Nanobody mutations at an acidic site on thioredoxin

A surface that mixes acidic side chains with exposed hydrophobic ones poses a chemical problem: covering the hydrophobic groups is favorable, but taking water away from the neighboring carboxylates is costly. The target here, a thioredoxin from Burkholderiales, presents such a surface to a nanobody.

Target sequence: MAPLLVACLCAQWCGICRDWRAGFDALAAQLPPNVAVRWAWIDVEDCADALGDFEPPNFPVLAVQRGGDLLYCAPLPQQPALWLRVLTELARVDGAAARQLAQQAAKAGLPDLRSLI

Starting nanobody: QVQLQESGGGLVQPGGSLRLSCAASGFRVRLFAISWVRQAPGEGREWVSSIIGFDGDTYYADSVKGRFTIARDNVKNTLYLLMDSLKSDDTAVYYCARTRRRKQYTSWGQGTQVTVSS

Modelled complex:
């Protein structure tokens, strides 16, 4: 399977985002080594043109994509165990379940993550 | 494309009032820090006021505090600057700008002229 592109979307004006950065960066060491992941921190203030109408209710936002398929896009509390649990589940998803997740994730209105990095 | 368009400037007498508008398109104003900034002829830019993030926290330069009010309409995606008790020192072109960190401005409108003169 193609590797996951795992992004945290945040803004510098948000104190929760500034506090979360170290925890996000540490997630790579806590996933099983057989899960192929590319990690990205996306500051929304740097890519406003690409984001258009994207307007999440809060930060941080977890966004996860495999190839060109966005599988997850939602705010997630800044708790490492929660992020690891979600990522572990997304790493296993394929077929009809992946298509259902992608349909739900598309409602966020987020562009292809590869265009944001 | 990100666009910011100011309007509402004009000529007023000292002690008068104006309301400036800044219509934003291509981004959602609630997701960013947005500022009013002014520039008098021959001078540098002066930060006036900011409104920031989901809660819409507001900040003002000391020179305008108590006289100016920044406001945001998230549905119309528009900012306002309500200016009361205007002084000749307030004469400037007023810009709204998307702000990153203190006084780092990443996109600008065209500006609207405010002239306070008898």
């Amino acid at each position: 399977m193609a590797p996951l592109l795992v992004a945290c979307l945040c803004a510098q004006w948000c104190g929760i985002c500034r506090d979360w950065r170290a925890g996000f960066d540490a997630l790579a060491a806590q996933l099983p080594p057989n899960v192929a992941v590319r990690w990205a921190w996306i500051d929304v203030e740097d890519c406003a043109d690409a984001l258009g109408d994207f307007e999440p209710p809060n930060f941080p936002v977890l966004a996860v994509q495999r190839g060109g398929d966005l599988l997850y896009c939602a705010p997630l509390p800044q708790q490492p165990a929660l992020w690891l649990r979600v990522l572990t589940e997304l790493a296993r998803v394929d077929g009809a379940a992946a298509r259902q997740l992608a349909q739900q994730a598309a409602k966020a209105g987020l562009p292809d993550l590869r265009s944001l990095i | 494309q990100v666009q910011l368009q100011e309007s509402g400037g004009g000529l007023v007498q000292p002690g008068g009032s104006l309301r400036l508008s800044c219509a934003a398109s291509g981004f959602r104003v609630r997701l960013f820090a947005i500022s009013w900034v002014r520039q008098a002829p021959g001078e540098g830019r002066e930060w006036v006021s900011s409104i920031i993030g989901f809660d819409g926290d507001t900040y003002y330069a000391d020179s305008v505090k108590g006289r100016f009010t920044i406001a945001r309409d998230n549905v119309k995606n528009t900012l306002y600057l309500l200016m009361d008790s205007l002084k000749s020192d307030d004469t400037a072109v007023y810009y709204c700008a998307r702000t990153r960190r203190r006084k780092q401005y990443t996109s600008w409108g065209q500006g609207t002229q405010v002239t306070v003169s008898s």

The site spans a helical stretch from target Val44 to Leu51, the loop from Gly52 to Phe59, and nearby Gln12 and Trp13. Numbering is sequential along each chain and follows no antibody scheme. All structures and changes in binding are predicted by computation, not measured. Each mutant is compared with the parent, meaning the best design so far.

Problem: Is G56A likely to strengthen binding?

Solution: Yes, likely, and this mutant becomes the parent. Neither glycine nor alanine at this CDR2 position keeps in contact with the target, so contacts do not explain the gain. Alanine allows fewer backbone conformations and may steady the loop.

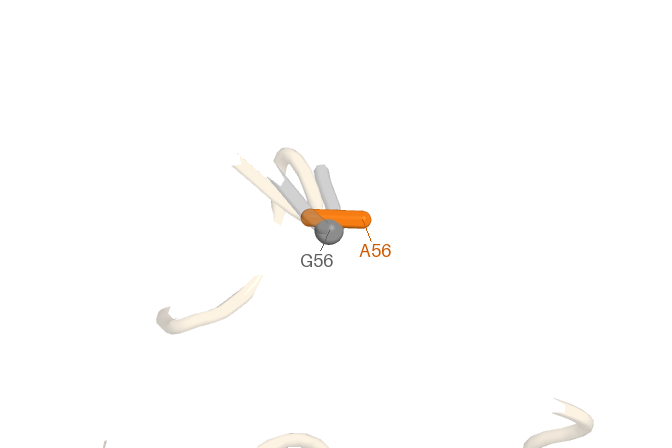
Close-up of G56A, with the old residue gray and the new one orange; target residues, blue in close-ups, are too distant to appear here. Here and below, any dashes link polar atoms that lie close in one sampled model; the text goes by what most predictions agree on, which may be fewer bonds.

Problem: Do R30M and R100E together improve predicted binding?

Solution: No, they make it far worse, and the parent stays. In CDR1, Arg30 lies against target Glu55 and hydrogen-bonds to the backbone of Pro56 and Pro57. In CDR3, Arg100 forms salt bridges with target Asp43 and Asp46. Methionine's side chain cannot donate those hydrogen bonds, and glutamate would face like charges. Either could explain why the mutant cannot be placed reliably on the target.

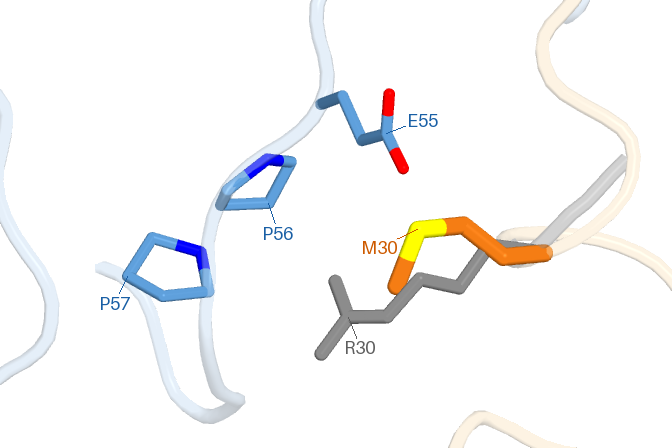
R30M overlaid on the parent's pose, beside target Glu55, Pro56 and Pro57.

Problem: After the R28N and R98H mutations, does predicted binding go down?

Solution: Yes, it goes down sharply, and both are dropped. Arg28 in CDR1 rests against target Asp53 and Glu55, forming a salt bridge with the latter, while Arg98 in CDR3 grazes target Ala48 and Asp49. No convincing complex emerges for the mutant. Both replacements are shorter and largely uncharged, which probably weakens attraction to these acids.

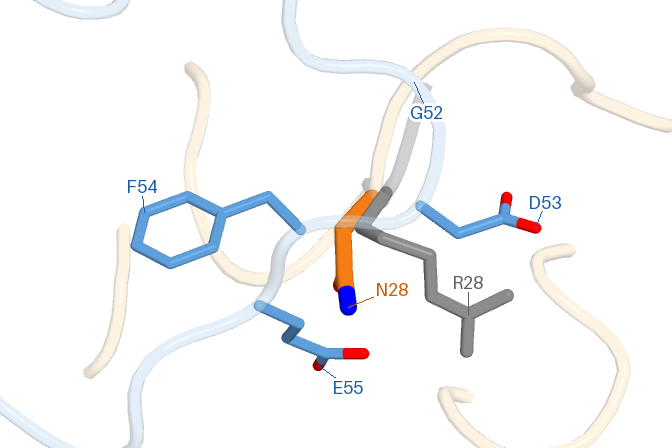
R28N overlaid on the parent's pose, with target Gly52 through Glu55.

Problem: Should I expect G26T with R30F to boost binding?

Solution: No, expect a steep decline, so the parent is kept. Gly26 in CDR1 only brushes target Ala48 and Gly52, whereas binder Arg30 contacts target Glu55 and bonds to the backbone of Pro56 and Pro57. A phenyl ring offers neither charge nor hydrogen-bond donors, and threonine may strain a turn suited to glycine. The mutant's position on the target is too uncertain to check either idea.

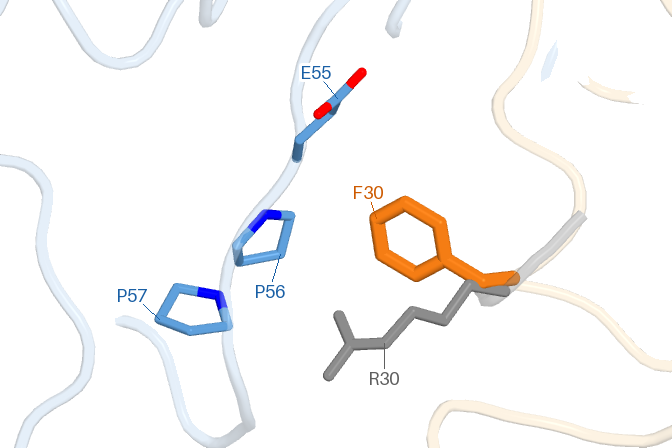
R30F with target Glu55, Pro56 and Pro57.

Problem: Is D55E with R101G likely to strengthen binding?

Solution: No, it is probably neutral, and the parent stays. Binder position 55, in CDR2, has no lasting contact with either acid in place. In CDR3, Arg101 leans on target Gln12, while glycine merely skims Glu45. Binder Leu31 also loses contact with target Glu55. These contacts seem to matter little, unless the two mutations offset each other.

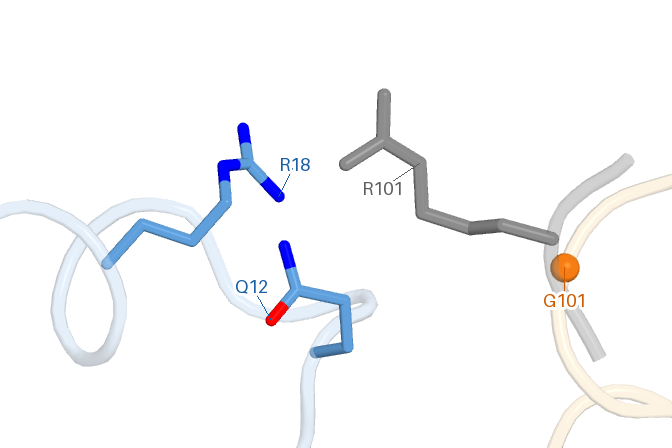
R101G with target Gln12 and Arg18.

Problem: Does F54Q with R101H improve predicted binding?

Solution: No, it makes it worse, and the pair is set aside. Binder Phe54, in CDR2, nestles against target Trp13, Asn58 and Phe59, but glutamine retains only Trp13. Binder His101 stays against target Gln12 and adds a hydrogen bond to it, and binder Leu31 picks up target Phe59. The lost aromatic packing plausibly outweighs these gains.

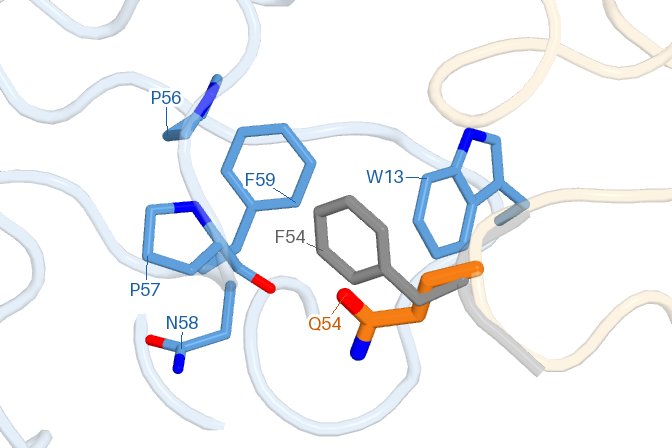
Binder F54Q with target Trp13 and Pro56 through Phe59.

Problem: After A33G and R101K, does modelled binding go down?

Solution: Yes, it goes down, and neither is kept. Ala33 in CDR1 lightly touches target Trp13, a contact that glycine loses. Binder Lys101 only grazes target Gln12 and Glu45, where arginine sits against Gln12. Since an earlier mutant tolerates losing Arg101, a loop loosened by glycine is a reasonable suspect, though A33G is not tested alone.

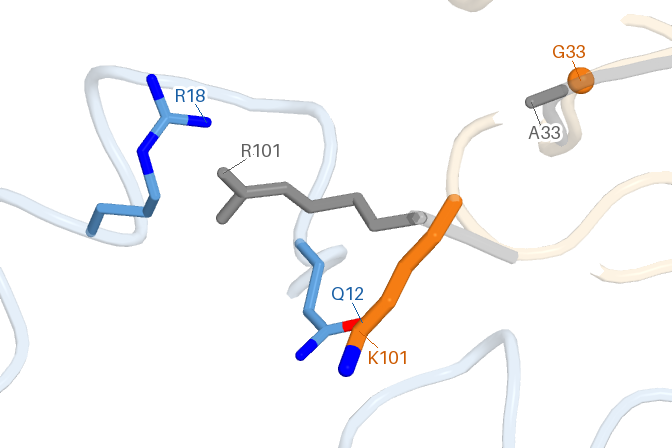
R101K and A33G with target Gln12 and Arg18.

Problem: Should I expect R28Y to boost binding?

Solution: No, expect a large decline, and the parent stands. Binder Arg28 lies along target Asp53 and pairs with the charge of Glu55, while the tyrosine mutant finds no dependable binding arrangement. This single mutation shows that the position matters in its own right. A neutral ring apparently cannot replace a flexible, positive side chain beside these carboxylates.

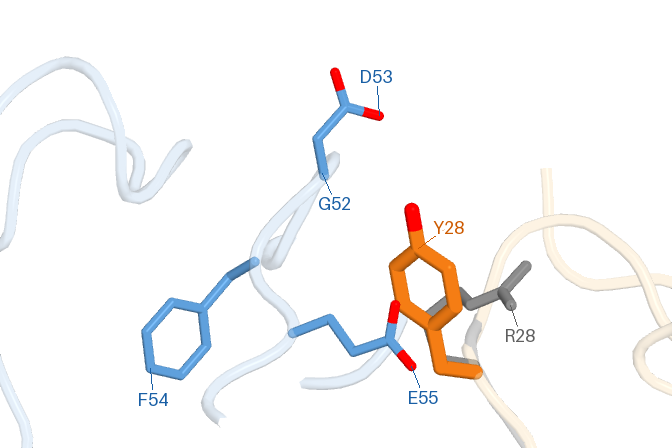
R28Y with target Gly52, Asp53, Phe54 and Glu55.

Problem: Is F32A with R101N likely to strengthen binding?

Solution: No, it probably weakens it greatly, so the parent is unchanged. Phe32 in CDR1 covers Val44, Glu45 and Ala48 on the target helix, whereas alanine makes only glancing contact with target Trp13 and Glu45. Binder Asn101 also loses touch with target Gln12. Given the milder results of other mutants at position 101, the missing ring is the likelier cause.

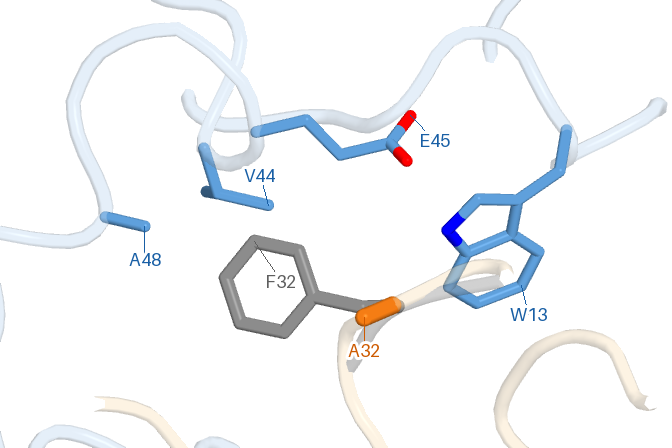
F32A with target Trp13, Val44, Glu45 and Ala48.

Problem: Do F32W and R100N improve computed binding?

Solution: No, they make it much worse, and both are discarded. In the parent, Phe32 fits against target Val44, Glu45 and Ala48, and Arg100 pairs with target Asp43 and Asp46. The mutant has no trustworthy bound structure. Tryptophan may be too bulky, and asparagine cannot form salt bridges, but their effects cannot be separated.

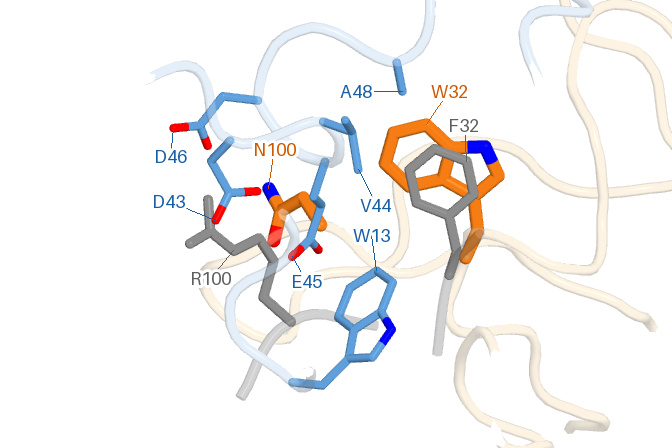
F32W and R100N with target Trp13, Asp43 through Asp46, and Ala48.

Problem: After F32Y and R102G, does predicted binding go down?

Solution: No, it goes up instead, and both mutations pass into the new parent. Binder Tyr32 keeps the ring's contacts with target Val44, Glu45 and Ala48, while neighboring Leu31 trades target Glu55 for the hydrophobic Val44 and Phe59. Position 102, in CDR3, has no stable contact before or after. A better-seated Leu31 could explain the gain, but neither mutation can be credited alone.

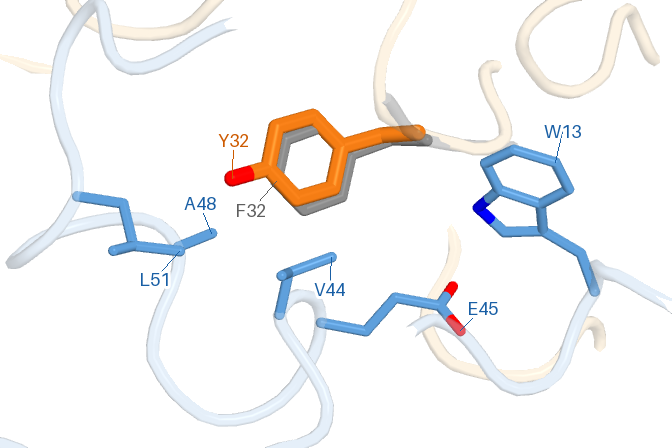
F32Y with target Trp13, Val44, Glu45, Ala48 and Leu51.

Problem: Should I expect T99S with Q104E to boost binding?

Solution: Yes, a boost is likely, and this mutant takes over as parent. Both positions lie in CDR3. Ser99 brushes target Glu45 just as threonine does, and neither Gln104 nor Glu104 holds a contact with the target. The contacts leave this gain unexplained.

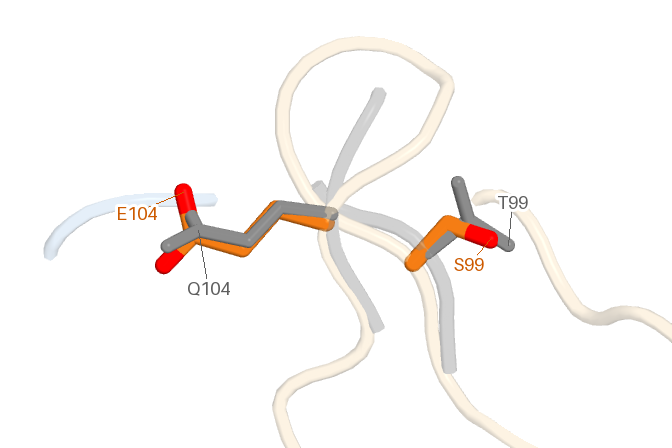
T99S and Q104E, with no target residue near enough to draw.

Problem: Is F27R with L31F likely to strengthen binding?

Solution: No, it probably weakens it severely, and the parent is retained. In CDR1, Phe27 skims target Gly52 and Asp53. Leu31 tucks among target Val44, Pro56 and Phe59, with a backbone hydrogen bond to Trp13. How the mutant would sit is unclear. Phenylalanine may crowd the space that leucine fills, or losing the ring at position 27 may unsettle the loop.

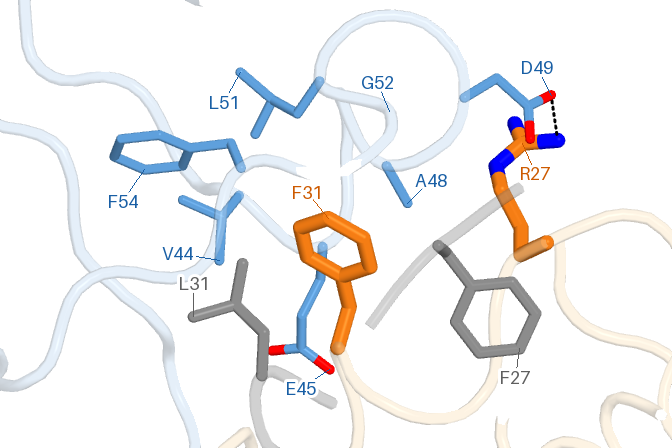
L31F and F27R with target residues including Val44, Ala48, Leu51, Gly52 and Phe54.

Problem: Does R30L with F54Y improve modelled binding?

Solution: No, it makes it far worse, and neither mutation carries forward. Binder Arg30 forms a salt bridge with target Glu55 and hydrogen bonds to the backbone of Pro56 and Pro57, which leucine's side chain cannot do. Binder Phe54 meets target Trp13, Pro57, Asn58 and Phe59, where an added hydroxyl might fit poorly. Like the other mutants lacking Arg30, this one yields no reliable complex, so F54Y itself remains hard to judge.

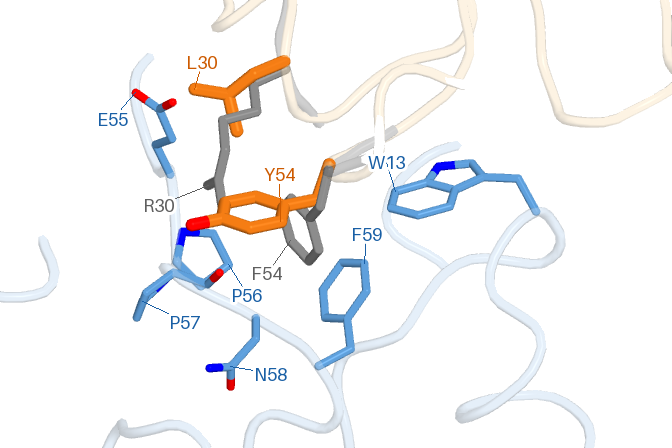
F54Y and R30L overlaid on the parent's pose, with target Trp13 and Glu55 through Phe59.

Problem: After the Y32I mutation, is binding expected to go down?

Solution: Yes, a large drop is predicted, so the parent keeps Tyr32. Isoleucine still reaches target Val44, Glu45 and Ala48. Binder Ala33 even gains a backbone hydrogen bond to target Glu45, and binder Arg100 settles against target Asp46. These contacts do not account for the loss, but a flat ring may match the helix surface better than a branched side chain.

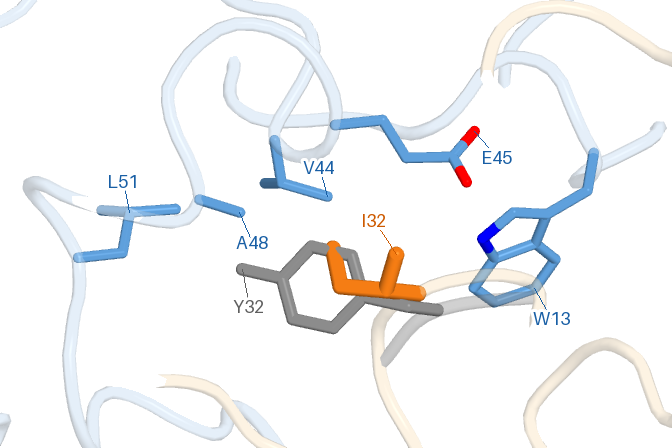
Y32I with target Trp13, Val44, Glu45, Ala48 and Leu51.

Problem: Should I expect G26L with R28F to boost binding?

Solution: No, expect a sharp decline, and the parent stays. Binder Leu26 keeps glycine's faint contact with target Gly52 but loses Asp53. Binder Phe28 still lies against target Asp53 and Glu55, without arginine's salt bridge, and binder Arg100 gains packing against target Asp46. The lost charge fits every result at position 28, although G26L may contribute.

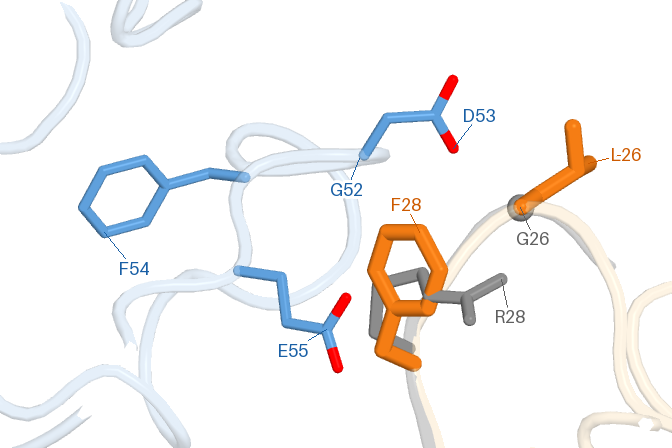
R28F and G26L with target Gly52 through Glu55.

The best design of the series carries F32Y, G56A, T99S, R102G and Q104E. It is predicted to bind far better than the start, and its interface is modelled with confidence.

Final nanobody: QVQLQESGGGLVQPGGSLRLSCAASGFRVRLYAISWVRQAPGEGREWVSSIIGFDADTYYADSVKGRFTIARDNVKNTLYLLMDSLKSDDTAVYYCARSRRGKEYTSWGQGTQVTVSS

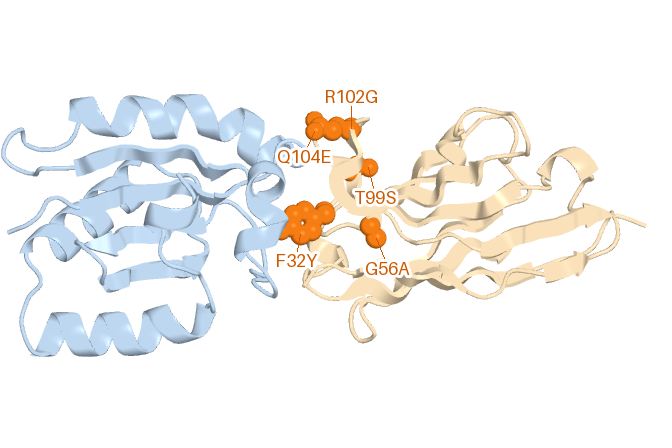
The final complex, with the target pale blue, the binder pale orange and the side chains that differ from the start as orange spheres.

Against this target, the predictions favor arginines that reach the carboxylates around a closely fitted hydrophobic patch. Binder Arg28 and Arg30 pair with target Glu55, and Arg30 also bonds to the target loop's backbone. In the final CDR3, Arg98 pairs with target Asp49, and Arg100 and Arg101 with target Asp46. The evidence is cleanest for Arg28, since the others change only alongside a second mutation, and Arg101 appears the most replaceable.

For the hydrophobic patch, the predictions favor leucine at binder position 31 among target Val44, Pro56 and Phe59, and tyrosine or phenylalanine at 32 against the helix. They also favor binder Phe54 against target Trp13 and Phe59, with the untested binder Ile52 sharing Trp13. They argue against neutral or acidic replacements for binder Arg28, Arg30 and Arg100, against removing the rings at 32 and 54, and, less certainly, against much bulkier side chains at 31 and 32. The predicted gains come from mutants that preserve this chemistry while making conservative changes at the interface or altering residues outside it.